User: The target is a transcriptional regulator from the Terrabacteria group.

Target sequence: MEKYHMCPKFENAFELLGKRWTGLIIRTLLNGQKRFSDIAEAIPNMSARMLTERFKELEEEGIIIRKVYPETPVRIEYELTEKGLDLQAVMDEIQKWAEKWN

Starting nanobody, numbered sequentially along the chain: QVQLVETGGGLVQPGGSLRLSCTASGFTISDYHMTWYRQAPGKQRELVAVIDDDGTPINYTDSVRGRFTISRDNTKNMVYLQMNSLKPEDTAVYYCNVADSNSWGQGTQVTVSS

Backbone model:
């Protein structure tokens, strides 16, 4: 039997997805929440500072983009990119596992 | 108590400059996009500029682009609007705010007149 070794791509994925709050933020975006305040409300134990940091990380990774609509008050929305939308299937499998075992 | 206080308005001749300041208290602006709006007499309030949490300006209304500069100092909990090459059309009450907020302060009057 061959010795197991960790795939670097899988390791990198969990460097991102394994951070506190990141999975919940992605799940909320997949559910259709787009604004900072709506996402913060959906995850009430997460601080505004933490959400800001996670959004920056998700933007850097190309998972979300920020859009500005010059309304009064201004509307700032975060949208999932194609890369971000591909996480739907991942979150669905996590949900199935969670429903079965918790 | 959450409060935003705008200062720095005044009377200025066309072509002049003013720098507006916004002092926030009761919360820390460092986590939020900050904005400037203006409202001329009898007009609806309009967006002037947006700055993100790390100090990058991300939007200006077309009529002020190249003349106005939004900036912030998170350590002082302040936002600024540098207004250059002022025109009579810039006459308005100017308000700062947190993005997505419908809560407004008193604003500061800017009057551009010869």
């Amino acid at each position: 039997m061959e010795k197991y070794h960790m795939c670097p791509k899988f390791e990198n994925a969990f460097e991102l997805l394994g951070k506190r709050w990141t999975g919940l933020i992605i799940r909320t975006l997949l559910n259709g929440q787009k604004r900072f305040s709506d996402i913060a409300e959906a995850i009430p134990n997460m601080s505004a500072r933490m959400l800001t940091e996670r959004f920056k990380e998700l933007e850097e990774e190309g998972i979300i983009i920020r859009k500005v609509y010059p309304e009064t008050p201004v509307r700032i929305e975060y949208e999932l990119t194609e890369k971000g939308l591909d996480l739907q299937a991942v979150m669905d499998e996590i949900q199935k596992w969670a429903e079965k075992w918790n | 108590q959450v409060q935003l206080v705008e200062t720095g308005g005044g009377l200025v001749q066309p072509g002049g400059s003013l720098r507006l300041s916004c002092t926030a208290s009761g919360f820390t602006i460092s986590d939020y996009h900050m904005t400037w709006y203006r409202q001329a007499p009898g007009k609806q309030r309009e967006l002037v500029a947006v700055i993100d949490d790390d100090g990058t300006p991300i939007n200006y209304t077309d009529s002020v682009r190249g003349r106005f500069t939004i900036s912030r100092d998170n350590t002082k909990n302040m936002v600024y609007l540098q207004m250059n090459s002022l025109k009579p059309e810039d006459t308005a009450v100017y308000y700062c705010n947190v993005a997505d907020s419908n809560s407004w302060g008193q604003g500061t009057q800017v009057t551009v007149s010869s």

Reply: All structures and binding effects here are computational predictions that only experiments could confirm.

User: What happens if the nanobody's Asp100 is swapped to Thr?

Reply: This design is expected to be a much weaker binder, so the parent sequence stays. Asp100, in CDR3, only grazes the target's Ser37 and Pro73 through Ile76. With Thr there is no reliable pose, and such faint contacts do not explain why.

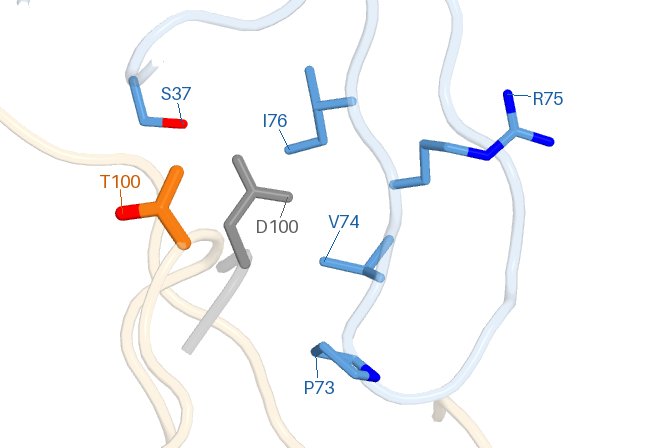
Asp100 to Thr near target Ser37 and Pro73 through Ile76, with the old side chain gray, the new one orange and target residues blue. Dashes in these pictures mark polar contacts in a single prediction; the discussion ignores those that don't recur across predictions.

User: What about Asp54 to Thr with Asn59 to Tyr?

Reply: The pair is expected to give a much stronger binder and becomes the parent sequence. Both sit in CDR2. Asp54 hardly reaches the target's Lys56, whereas Thr54 hydrogen-bonds to it and rests against the target's Thr52. Tyr59 keeps Asn59's contact with target Val68 and adds Pro70, a nonpolar surface suited to a ring.

The nanobody's Asp52 and Thr56 also engage Lys56 now, and its Asp53 bonds to Thr52, although CDR1 loses some contacts. Either swap or both could be responsible.

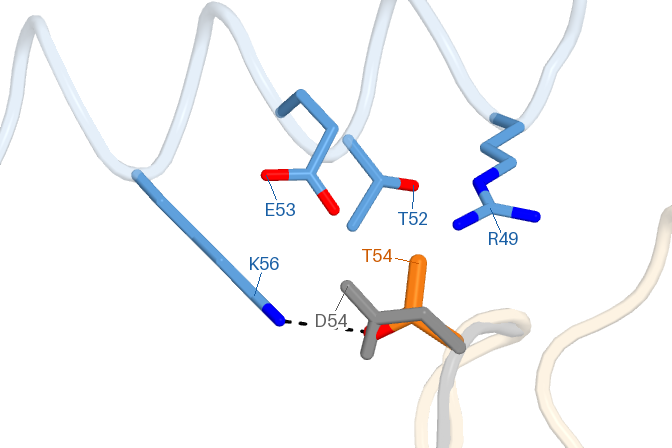
Asp54 to Thr near target Arg49, Thr52, Glu53 and Lys56, with the old binder laid onto the new pose.

User: Next, Asp31 to Met, Ile58 to Asp and Ala99 to Met?

Reply: A much weaker binder is expected, and the swaps are dropped. In the parent sequence, CDR1's Asp31 lies against target Ala48, CDR2's Ile58 leans on target Arg66, and CDR3's Ala99 skims target Pro73 and Val74. Asp58 could in principle pair with the arginine, but no trustworthy pose emerges to show that.

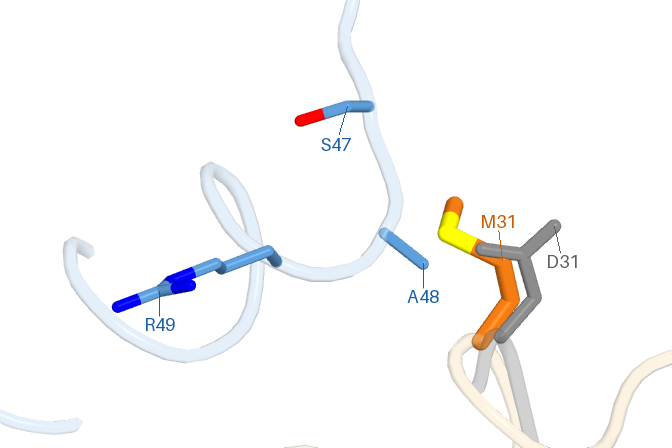
Asp31 to Met near target Ser47, Ala48 and Arg49, with the variant laid onto the earlier pose.

User: And Ile58 to Leu with Asp100 to Leu?

Reply: This is expected to be a far weaker binder, with no dependable pose, so the parent sequence is unchanged. Leu58 alters the shape that meets the target's Arg66, while Leu100 removes a charge near its Ser37, Pro73 and Val74. Their effects cannot be separated.

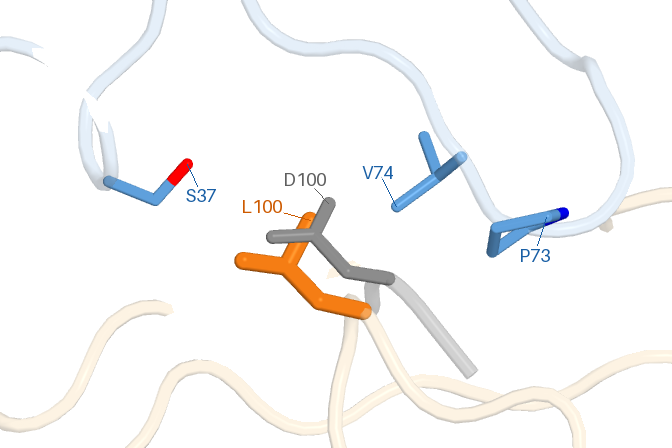
Asp100 to Leu near target Ser37, Pro73 and Val74.

User: How do Asp52 to Pro and Asp100 to Glu fare?

Reply: They are expected to make a much weaker binder and are not kept. The nanobody's Asp52 forms a salt bridge with target Lys56, which proline cannot do, and proline also constrains the backbone. Glu100 keeps its charge but is longer. With no credible pose, the lost bridge is only a plausible cause.

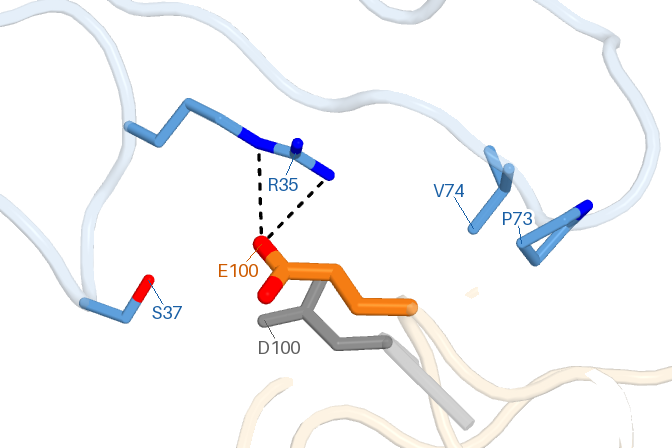
Asp100 to Glu near target Arg35, Ser37, Pro73 and Val74.

User: What does Asp31 to Thr do alone?

Reply: The design is expected to be a much weaker binder, so Asp31 stays. Both side chains rest on the target's Ala48, leaving the drop unexplained by contacts. The negative charge may matter near the target's Arg49, but that is conjecture.

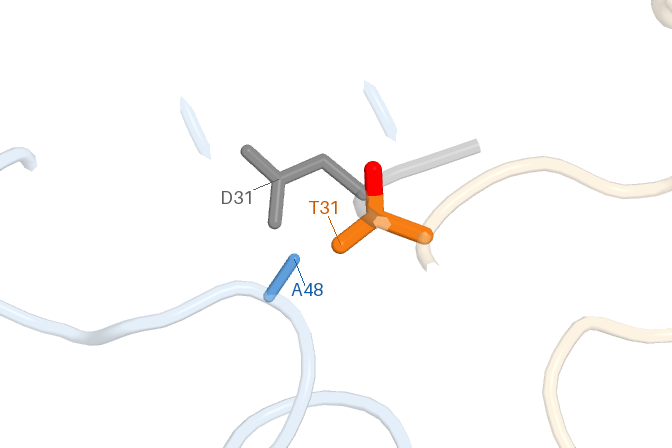
Asp31 to Thr beside target Ala48.

User: How about Ala99 to Leu, Asp100 to Ile and Asn102 to Phe?

Reply: Together they are expected to yield a far weaker binder and are discarded. Asn102 sits against the target's Pro73, which Ala99 and Asp100 only brush. Larger nonpolar groups might seem suited to a proline, but this more hydrophobic CDR3 gives no reliable pose.

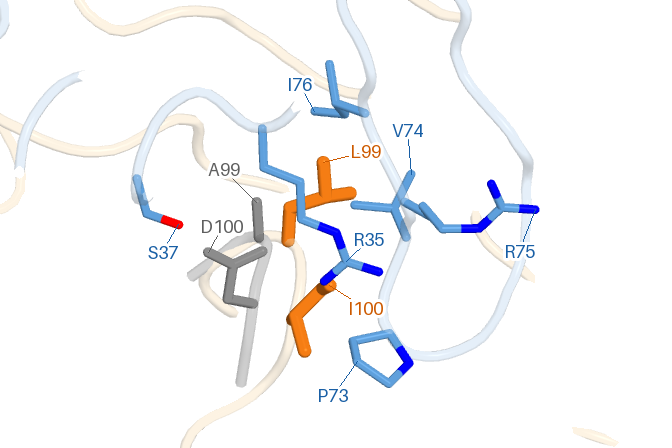
Asp100 to Ile and Ala99 to Leu near target Arg35, Ser37 and Pro73 through Ile76, with the variant laid onto the earlier pose.

User: What about His33 to Phe, Tyr59 to Trp and Asp100 to Thr?

Reply: This design is expected to be a stronger binder and takes over as the parent sequence. In CDR1, His33 contacts the target's Phe36, while Phe33 reaches both Phe36 and Ile76, a hydrophobic patch that should suit a nonpolar ring. Trp59 covers target Val68 and Pro70 as Tyr did, and Thr100 just grazes Pro73.

The nanobody's Tyr37 gains a hydrogen bond to the target's Glu71 backbone, and its Asp52 settles against target Thr52. No single swap can be credited. Thr100 was unfavorable alone in the starting sequence, so it may depend on context or simply be carried along.

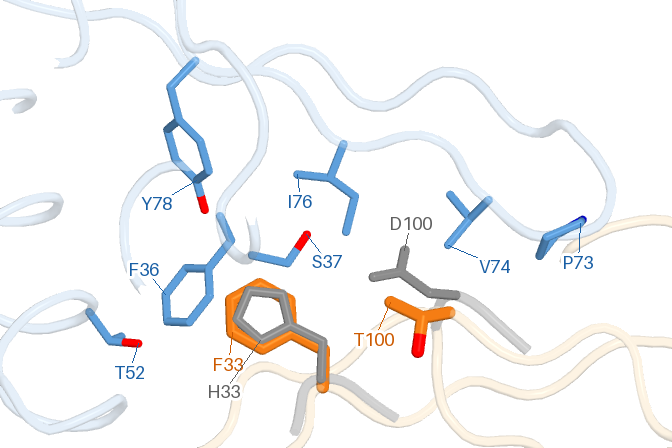
His33 to Phe and Asp100 to Thr near target Phe36, Ser37, Thr52, Pro73, Val74, Ile76 and Tyr78.

User: And Phe33 to Trp with Ser101 to Glu?

Reply: The result is expected to be a much weaker binder, so neither is kept. Trp33 still meets target Phe36 and Ile76, and Glu101, like Ser, scarcely touches Pro73. However, the nanobody's Asp31 leaves target Ala48, and its Asp53 loses a hydrogen bond to the target's Arg49 backbone. The larger ring may displace these neighbors, though the added charge could also matter.

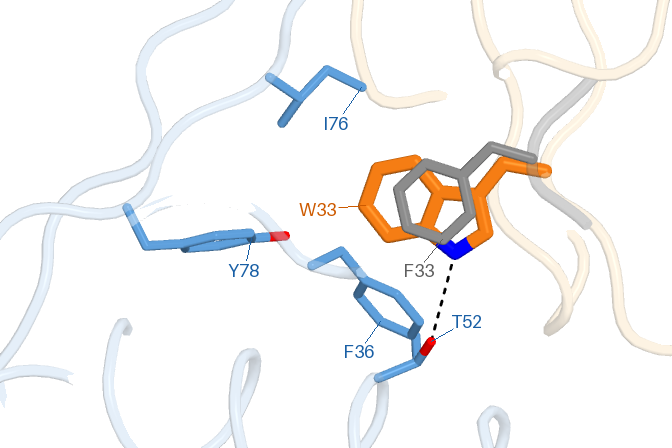
Phe33 to Trp near target Phe36, Thr52, Ile76 and Tyr78.

User: What comes of Thr54 to Tyr with Thr100 to Ile?

Reply: A far weaker binder is expected, and the parent sequence stands. Tyr54 spreads across target Arg49, Thr52 and Lys56 and bonds to the Arg49 backbone, but lacks Thr54's hydrogen bond to Lys56. Ile100 remains marginal at Pro73. The nanobody's Asp31 and Asp52 lose their packing, so the ring's wider reach may come at their expense.

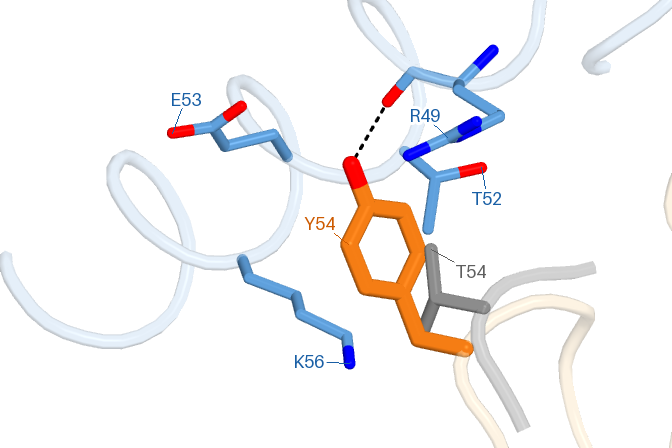
Thr54 to Tyr near target Arg49, Thr52, Glu53 and Lys56.

User: And Thr54 to Asp by itself?

Reply: That is expected to be a much weaker binder, so Thr54 stays. Asp54 and Asp53 form salt bridges with the target's Lys56, and Asp52 gains one with its Arg66. Yet positions 52 and 54 no longer pack against target Thr52, Phe33 leaves target Phe36, and Asp31 leaves target Ala48. The extra charge pairs apparently do not make up for the lost fit along these helices.

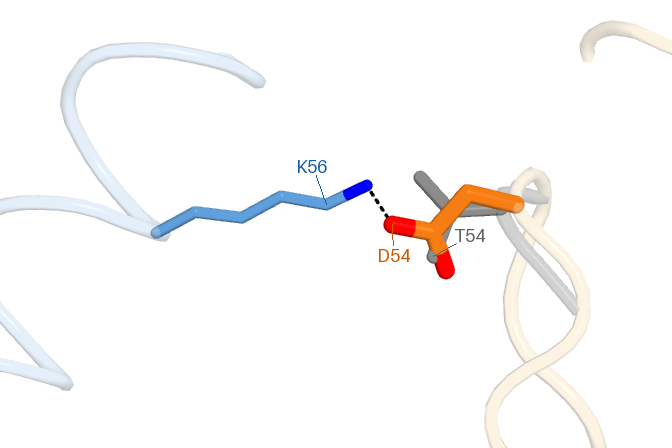
Thr54 to Asp beside target Lys56, with the old binder laid onto the new pose.

User: What does Asp52 to Arg do?

Reply: It is expected to produce a far weaker binder and is set aside. Asp52 nestles against the target's Thr52 and pairs with its Lys56. Arginine brings a long, positive side chain toward that lysine, which may explain why no convincing pose is found.

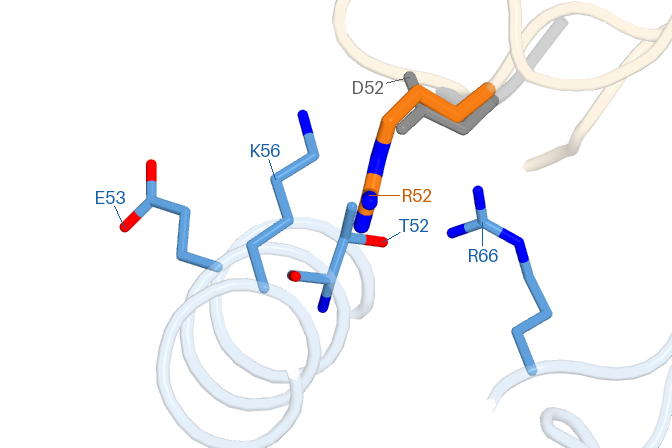
Asp52 to Arg near target Thr52, Glu53, Lys56 and Arg66, with the variant laid onto the earlier pose.

User: How about Phe33 to Met, Trp59 to Tyr and Thr100 to Val?

Reply: These are expected to make a much weaker binder, so none carries forward. Met33 holds target Ile76 but loses Phe36. Tyr59 retains target Val68 and Pro70, and Val100 only skims Pro73 and Val74. The nanobody's Asp52 gains a bridge to target Arg66, but contacts from Asp31 to Ala48 and Tyr37 to Glu71 disappear. Losing the ring at 33 is one possible cause.

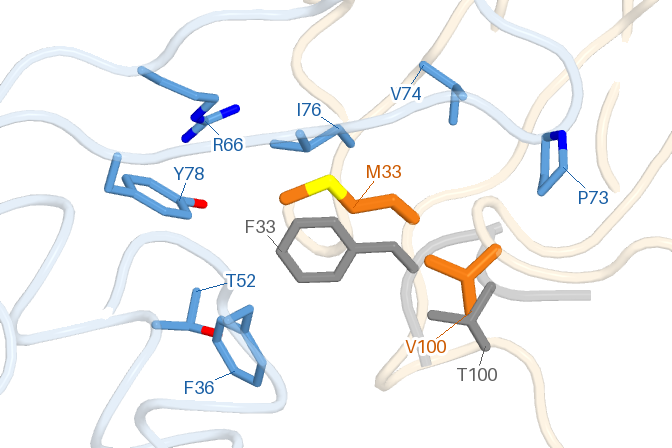
Phe33 to Met and Thr100 to Val near target Phe36, Thr52, Arg66, Pro73, Val74, Ile76 and Tyr78.

User: Next, Phe33 to Ile, Val50 to Trp and Ile58 to Gln?

Reply: The design is expected to be a far weaker binder, with no reliable pose, and is dropped. It removes the ring on target Phe36 and Ile76 and puts a polar group by target Arg66. It also adds bulk in CDR2, where Val50 lightly touches target Val74 and Ile76. Any of these could disturb the fit.

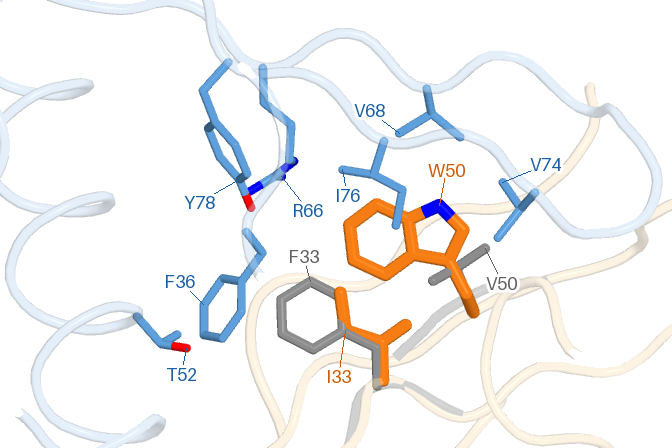
Phe33 to Ile and Val50 to Trp near target Phe36, Thr52, Arg66, Val68, Val74, Ile76 and Tyr78, with the variant laid onto the earlier pose.

User: What about Thr54 to Tyr with Ser101 to Asn?

Reply: A weaker binder is expected, leaving the parent sequence in place. Tyr54 lies across target Arg49, Thr52 and Lys56, and bonds to Glu53 and the Arg49 backbone. Asn101 barely reaches Pro73. The hydrogen bond from position 54 to Lys56 again goes, along with Asp52's packing and Tyr37's bond to target Glu71. More contacts at one residue need not improve the whole interface.

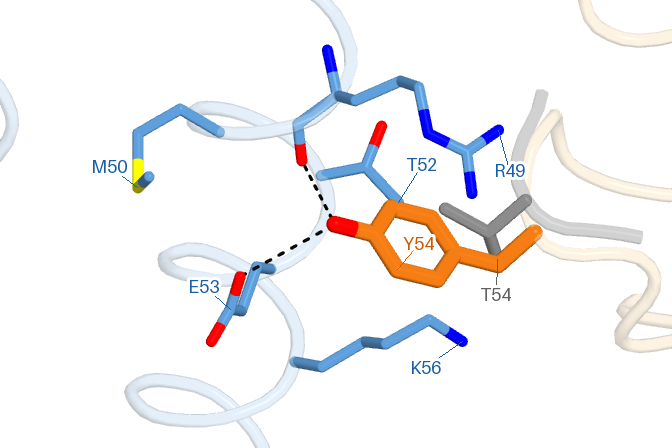
Thr54 to Tyr near target Arg49, Met50, Thr52, Glu53 and Lys56.

User: And Phe33 to His with Ser101 to Lys?

Reply: This pair is expected to give a much weaker binder and is not retained. The smaller, more polar His33 only brushes target Phe36 and Ile76, where Phe packs, and Lys101 stays peripheral at Pro73. The nanobody's links to target Ala48 and Glu71 also go. That fits a preference for Phe, though the lysine may contribute.

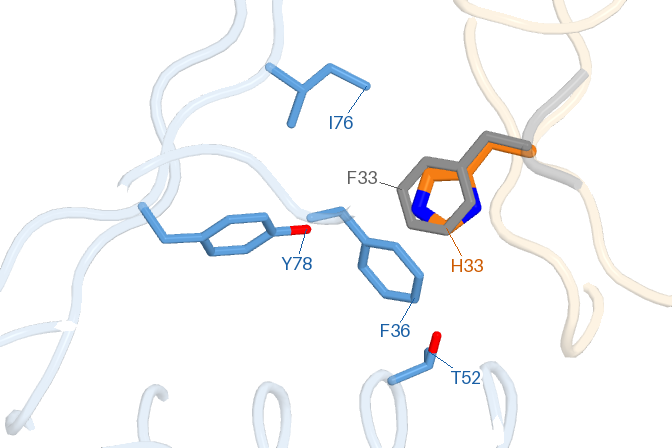
Phe33 to His near target Phe36, Thr52, Ile76 and Tyr78.

User: How do Asp52 to Tyr, Ser101 to Ala and Asn102 to Gly fare?

Reply: They are expected to yield a far weaker binder, so the parent sequence remains. Tyr52 cannot form the salt bridge to target Lys56, Gly102 lacks a side chain to lay against target Pro73, and Ala101 changes a marginal contact. Without a dependable pose, the cause stays open.

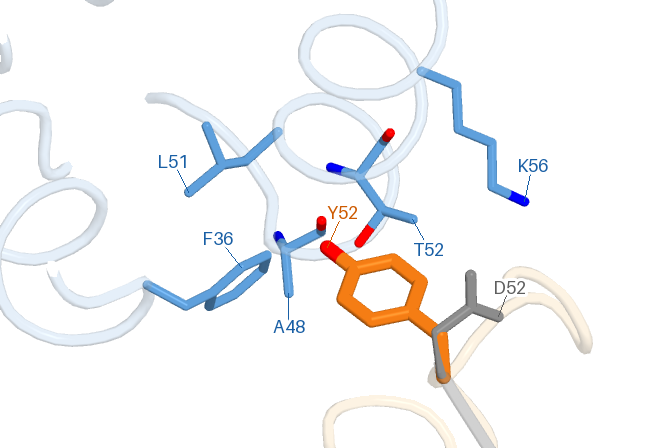
Asp52 to Tyr near target Phe36, Ala48, Leu51, Thr52 and Lys56, with the variant laid onto the earlier pose.

User: What does Asp52 to Asn do?

Reply: This design is expected to be a much weaker binder, so Asp52 stays. Asn is nearly the same size but neutral, and no reliable pose results. With Pro, Arg and Tyr designs faring similarly, this suggests that the negative charge facing the target's Lys56 is important.

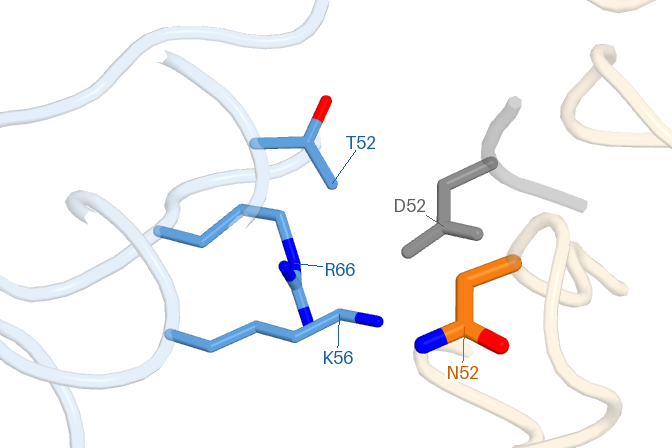
Asp52 to Asn near target Thr52, Lys56 and Arg66.

User: What does Asp53 to Asn do?

Reply: It is expected to give a stronger binder and becomes the parent sequence. This CDR2 residue keeps its hydrogen bond to the target's Thr52, while its backbone partner on the target shifts from Arg49 to Ala48. Asp53 has no salt bridge to lose here, and Asn can donate a hydrogen bond to a backbone carbonyl, which may suit this helix better.

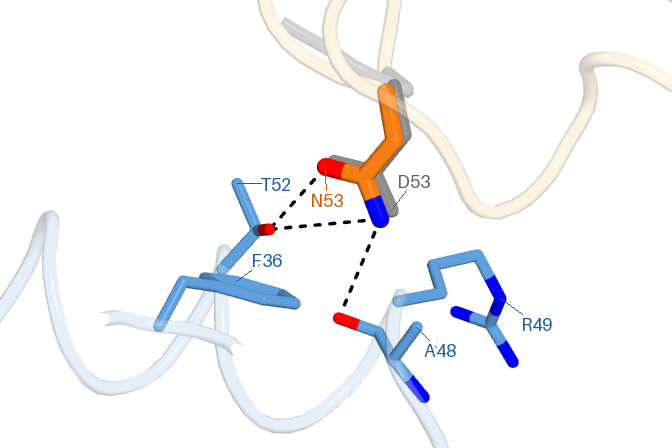
Asp53 to Asn near target Phe36, Ala48, Arg49 and Thr52.

User: Which design is best overall, and what does this target want?

Reply: The best is that last design, which has a confidently modelled interface and is expected to be a much stronger binder than the start. It carries His33 to Phe, Asp53 to Asn, Asp54 to Thr, Asn59 to Trp and Asp100 to Thr.

Final sequence: QVQLVETGGGLVQPGGSLRLSCTASGFTISDYFMTWYRQAPGKQRELVAVIDNTGTPIWYTDSVRGRFTISRDNTKNMVYLQMNSLKPEDTAVYYCNVATSNSWGQGTQVTVSS

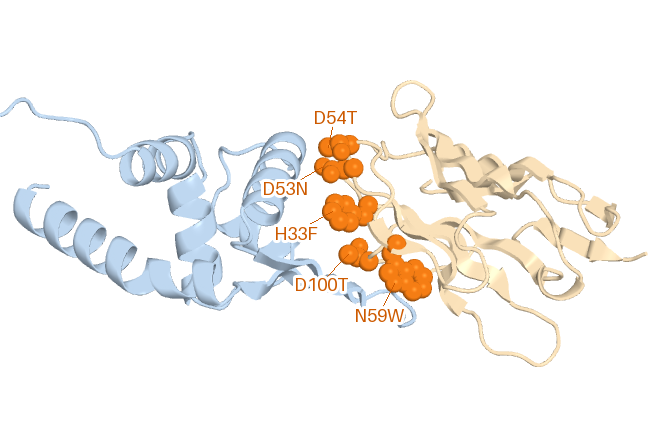
The final complex, with the target pale blue, the nanobody pale orange and side chains that differ from the start as orange spheres.

The predictions favor a compact polar CDR2 against the target's Ala48 to Lys56 helix. The nanobody's Asp52 supplies a negative charge for Lys56, Thr54 and Thr56 hydrogen-bond to that lysine, and neutral Asn53 bonds to target Thr52 and the Ala48 backbone. Asp31 is preferred over Thr beside Ala48. Single swaps support the choices at 31, 52, 53 and 54.

Evidence for the nonpolar contacts comes from combined swaps. It points to Phe33 on target Phe36 and Ile76, Ile58 against Arg66, and an aromatic residue at 59 over Val68 and Pro70. The nanobody's framework residues Tyr37, Leu47 and Trp104, never varied, join Asn102 in holding the target's Pro70 to Val74 loop.

The predictions argue against removing the charge at 52, placing Asp or Tyr at 54, or giving up packing for extra salt bridges. They also lean against replacing Phe33 or loading CDR3 with large hydrophobic side chains.